Shaping an antibody against glycine cleavage system H protein

The starting design is an antibody Fv whose heavy chain lies across strands of the glycine cleavage system H protein from Anaeromyxobacter dehalogenans, while its light chain reaches a nearby helix. All structures and binding outcomes here are computed predictions, not laboratory measurements.

Target: MEIPEDLRYTREHEWARRKGSAIVVGITDFAQQQLGDVVYVELPDVGDPVKKGESFGVVESTKAVSELFAPISGKVIEVNDPLSDAPETINEDPYEEGWMITIEPSDPKDLEALMDAAAYKAFVEEQE

Starting design: VH: EVTLKESGPALVKPTQTLTLTCTFSGFFESLNGIIVGWIRQPPGKALEWLANIWSERLKKYNPSLKNRLTISKDTSKNQVVLTMTNMDPVDTATYYCARVFAGNFTVWGQGTMVTVSS VL: DIQMTQSPSSLSASVGDRVTITCLASEDISDRLAWYQQKPGKAPKLLIYAADTLQSGVPSRFSGSGSGTDYTLTISSLQPEDFATYYCQQAKKHPLTFGGGTKVEIK

Antibody residues carry H: or L: for the heavy or light chain, each numbered sequentially, and target residues have no prefix. H:I35, H:W54, H:L58, H:F101 and H:A102 cover a hydrophobic patch of V39, Y40, V58 and V65. Among the surrounding acids, E42 pairs with H:K60 and D85 with L:K92. Each new design is compared with the working design, the best so far, and only improvements carry forward.

What happens with H:G33Q, H:I35G, H:W54F and H:R57Y together? Predicted binding is far weaker. H:I35 originally rests against E60 and V65, and H:W54 against E42 and V58. Shrinking both may hollow out the interface, but no reliable pose emerges to confirm it.

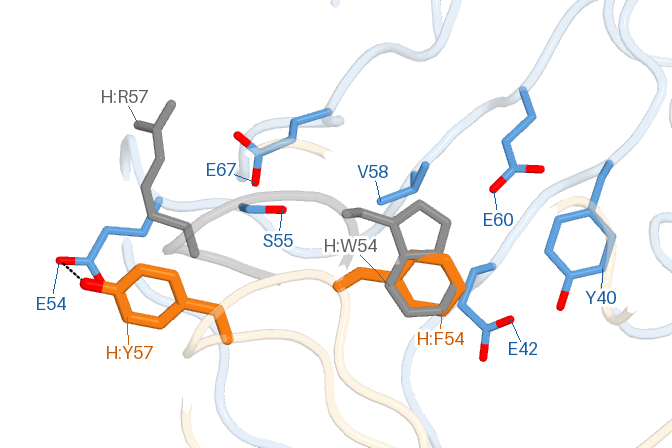
H:W54F and H:R57Y near E42, S55 and V58, with old side chains gray, new ones orange and target residues blue. Only one of the repeated predictions is pictured each time, with dashes for its possible hydrogen bonds; some don't hold up in repeat predictions, and the text doesn't count them.

How about H:S55R with H:L58I? The pair is predicted to be harmful. Arginine turns a hydrogen bond with E67 into a salt bridge, but isoleucine leaves V58 for S55 and F56. Light-chain hydrogen bonds to D85 and E42 also disappear, and these losses may outweigh the new charge pair.

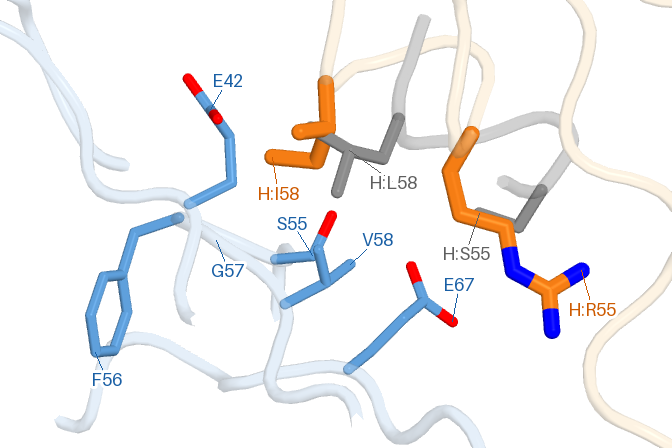
H:L58I and H:S55R beside F56, V58 and E67.

What do H:W54F and H:A102Q do? They make a much poorer predicted binder, with an uncertain placement. Phenylalanine cannot donate tryptophan's hydrogen bond to E60, and glutamine may fit badly where alanine meets Y40.

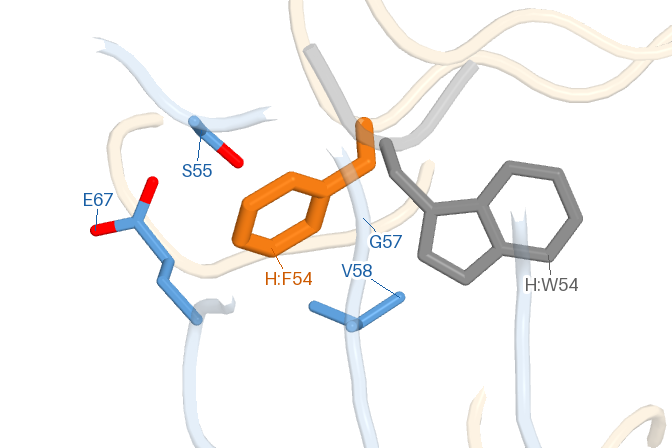
H:W54F near V58 and E67, with the old binder overlaid on the new pose.

And H:G33Y, H:I35K, H:W54Y and H:R57Y? This design is predicted to bind far worse. Its contacts cannot be trusted, though replacing the isoleucine against V65 with a charged lysine is one plausible cost.

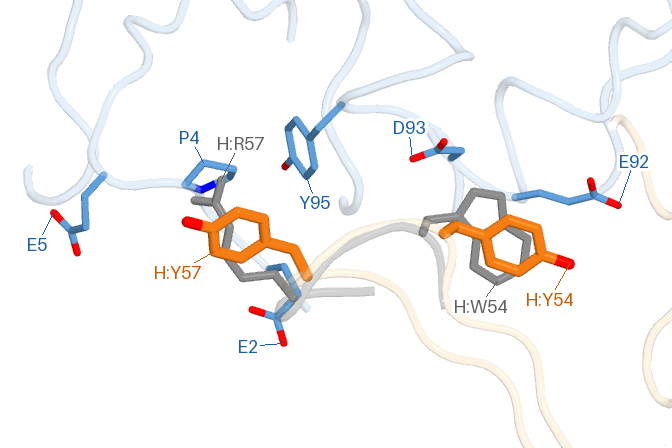
H:R57Y and H:W54Y near E2, E92 and Y95, with the old binder overlaid on the new pose.

What comes of H:R57P, H:A102V, L:S30N and L:K92R? Predicted binding is about the same. Valine reaches V39 as well as Y40, proline stays against S55, and both light-chain positions still engage D85. The loss of a salt bridge and a hydrogen bond at E42 may offset the added packing.

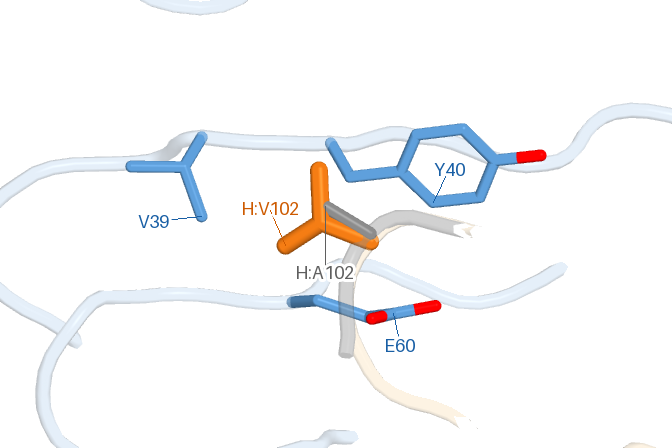
H:A102V beside V39, Y40 and E60.

How does a design with H:W54F, H:K60R, L:R32K and L:K92R fare? The set is predicted to be harmless, with no real gain. The ring at H:54 moves from E42 and V58 to V65 and E67, and L:32 loses its hydrogen bond to the S84 backbone. The new arginines preserve the salt bridges to E42 and D85.

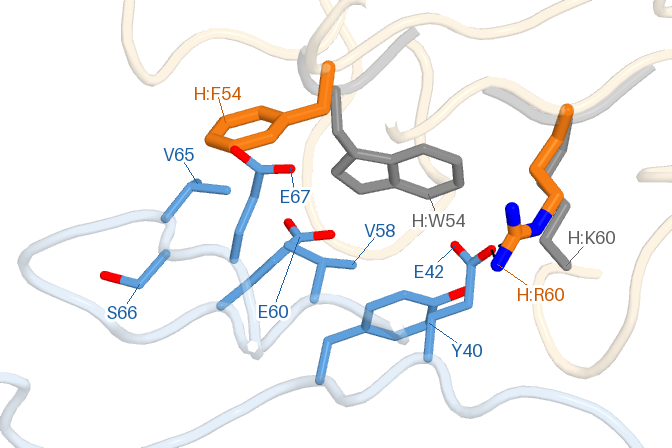
H:W54F and H:K60R among E42, V58, V65 and E67.

What about H:G33M, H:R57Y, H:L58K and L:S30K? Predicted binding is much weaker, and the antibody finds no dependable position. Lysine may be a poor replacement for the leucine covering G57 and V58, although any of the four could contribute.

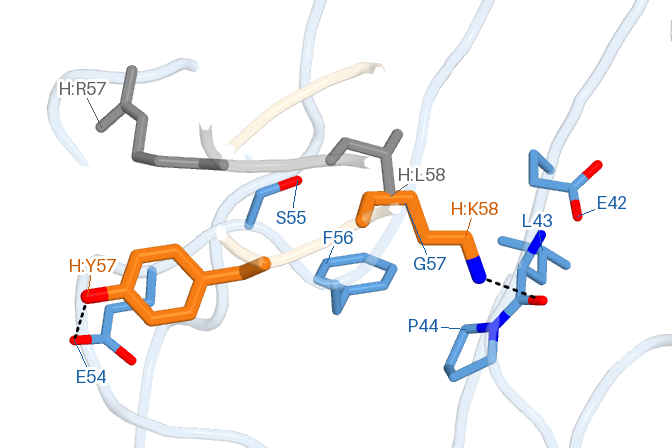
H:L58K and H:R57Y near E42, S55 and G57.

What if only H:W54F and L:R32K are made? The result is a far poorer predicted binder with no clear pose. The original side chains hydrogen-bond to E60 and the S84 backbone. Since the same pair is tolerated alongside H:K60R and L:K92R, one or both of those may compensate.

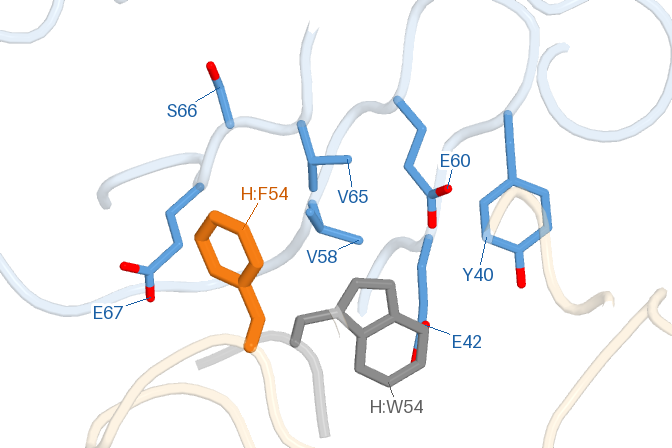
H:W54F near E42, V58 and E60.

How does H:W54F do alongside H:S55N, H:R57G and H:K60R? It is predicted to bind worse. The substitutions alter one loop's contacts with E42, S55, E60 and E67 at once, and the new pose is too uncertain to explain the decline.

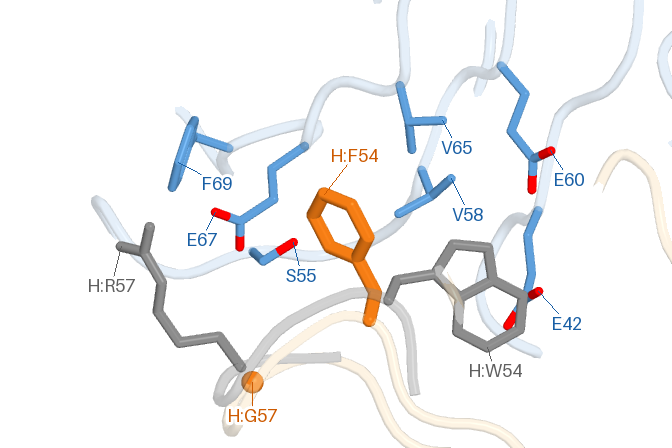
H:W54F and H:R57G near S55, V58 and E67.

What does H:G33F do alone? It is predicted to be slightly helpful, and joins the working design. Glycine only grazes V65, whereas phenylalanine lies against both V65 and E67, probably filling unused space.

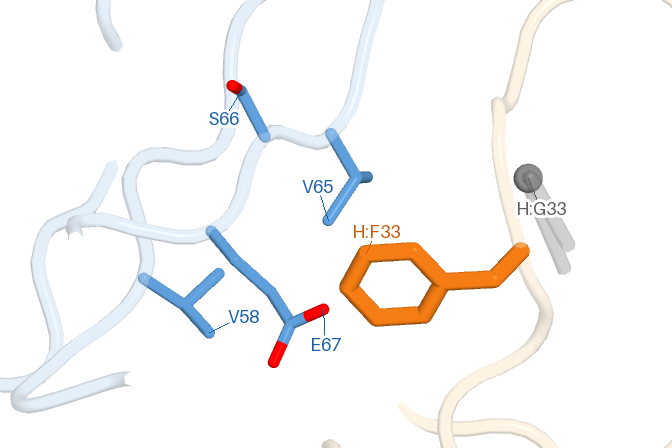
H:G33F beside V65, S66 and E67.

What does adding H:R57P do? Predicted binding is essentially unchanged, so arginine stays. Proline keeps the contact with S55 and gives up E54. Arginine forms no salt bridge here, which may make it easy to replace.

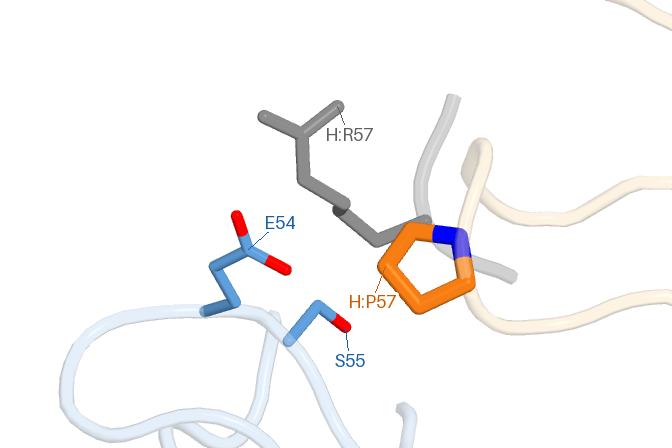
H:R57P beside E54 and S55.

What follows from H:F33Q, H:W54F, H:S55T and L:R32K? Predicted binding is stronger, and this becomes the working design. The pose shifts: glutamine meets A64 and hydrogen-bonds to the V65 backbone, while H:F54 settles against Y40 and V58. Threonine keeps serine's hydrogen bond to E67 and adds packing, and L:K32 trades backbone bonds at V39 and S84 for contact with D85. H:W54F and L:R32K fare badly by themselves, so their fit seems to depend on their partners.

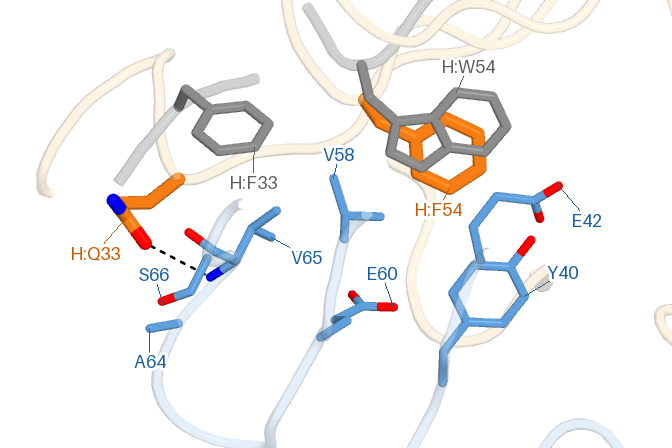
H:W54F and H:F33Q among Y40, V58, A64 and V65.

Where do H:R57G, H:K60R, L:S30N and L:K32R lead? Predicted binding holds about level, and none is kept. Glycine swaps the salt bridge that H:R57 now makes with E67 for a backbone hydrogen bond. The light chain gains backbone bonds to V39, S84 and D85, perhaps balancing the loss of H:Q33's bond to V65 and H:F54's contact with Y40.

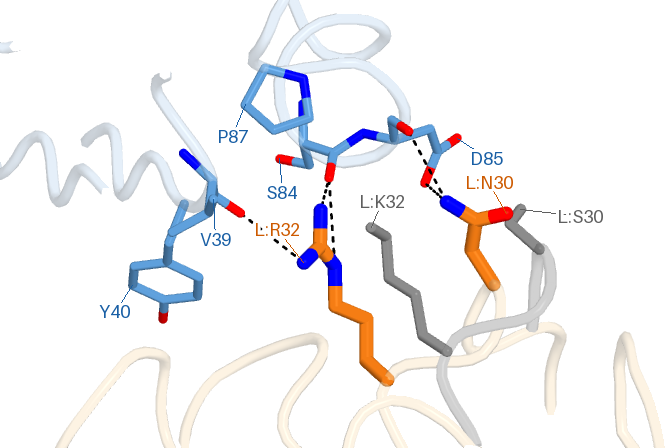
L:K32R and L:S30N near V39, S84 and D85.

How about H:G103L with L:S30N? This is a far better predicted binder, and both enter the working design. Glycine has no steady contact, but leucine lies against Y40, a good hydrophobic partner. Asparagine nestles against D85 and bonds to its backbone. L:S30N also appears in two designs with no net gain, which hints that leucine matters more, but neither is tested alone.

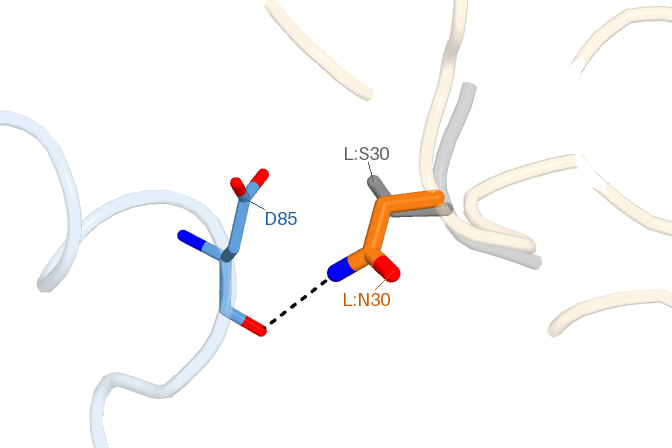
L:S30N beside D85.

What does H:R57P do in this setting? Here it is predicted to be harmful. Proline sits by E54 and S55, abandoning the E67 salt bridge, and H:T55 loses its hydrogen bond to E67 too. The earlier tolerated prolines had no such bridge to remove, and the tolerated glycine still bonds to E67, so a loosened hold on that acid is a likely cause.

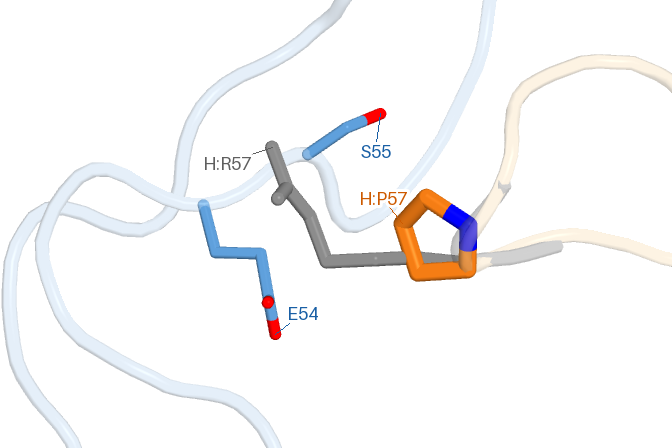
H:R57P near E54 and S55, with the old binder overlaid on the new pose.

And H:N32L, H:F54R, H:K60V and L:N30H? Predicted binding is far weaker, with no trustworthy pose. Arginine puts a charge where a ring meets Y40 and V58, and valine cannot form the E42 salt bridge. Either could hurt.

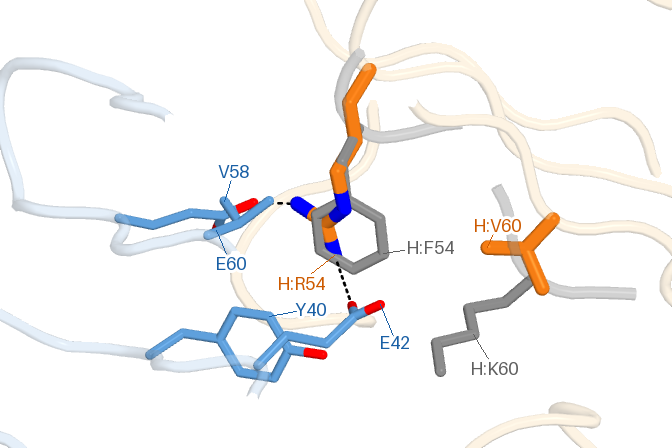
H:F54R and H:K60V near Y40, E42 and V58.

The best design overall carries H:G33Q, H:W54F, H:S55T, H:G103L, L:S30N and L:R32K. It is predicted to bind far better than the start, with a confidently modelled interface.

Final design: VH: EVTLKESGPALVKPTQTLTLTCTFSGFFESLNQIIVGWIRQPPGKALEWLANIFTERLKKYNPSLKNRLTISKDTSKNQVVLTMTNMDPVDTATYYCARVFALNFTVWGQGTMVTVSS VL: DIQMTQSPSSLSASVGDRVTITCLASEDINDKLAWYQQKPGKAPKLLIYAADTLQSGVPSRFSGSGSGTDYTLTISSLQPEDFATYYCQQAKKHPLTFGGGTKVEIK

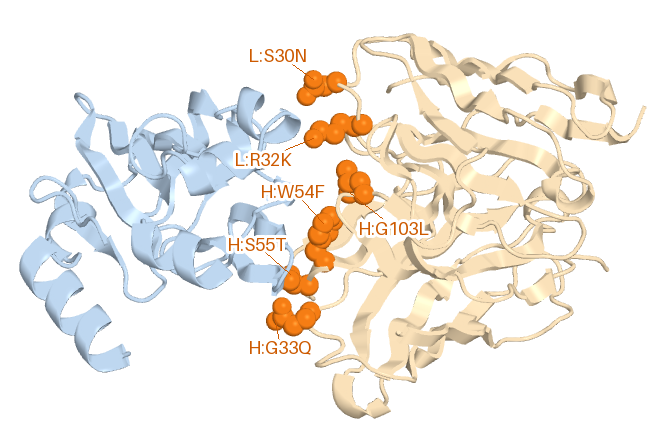
The final complex, with the target pale blue, the binder pale orange and side chains that differ from the start as orange spheres.

The predictions favor hydrophobic cover over the target's strands: H:I35 on V65, H:F54 and H:L58 on V58, H:F101 and a small H:A102 on V39, and H:L103 joining H:F54 on Y40. Around that core they favor positive charges facing acids, with H:R57 at E67, H:K60 at E42 and L:K92 at D85. Hydrogen bonds complete the rim, from H:T55 to E67, H:Q33 to the V65 backbone, and L:N30 and L:K32 to the D85 backbone.

They disfavor designs with charges at H:35, H:54 or H:58, or tyrosine at H:57, though these appear only in combinations. Proline at H:57 is best avoided once arginine there pairs with E67, and phenylalanine at H:54 should be judged together with the substitutions around it.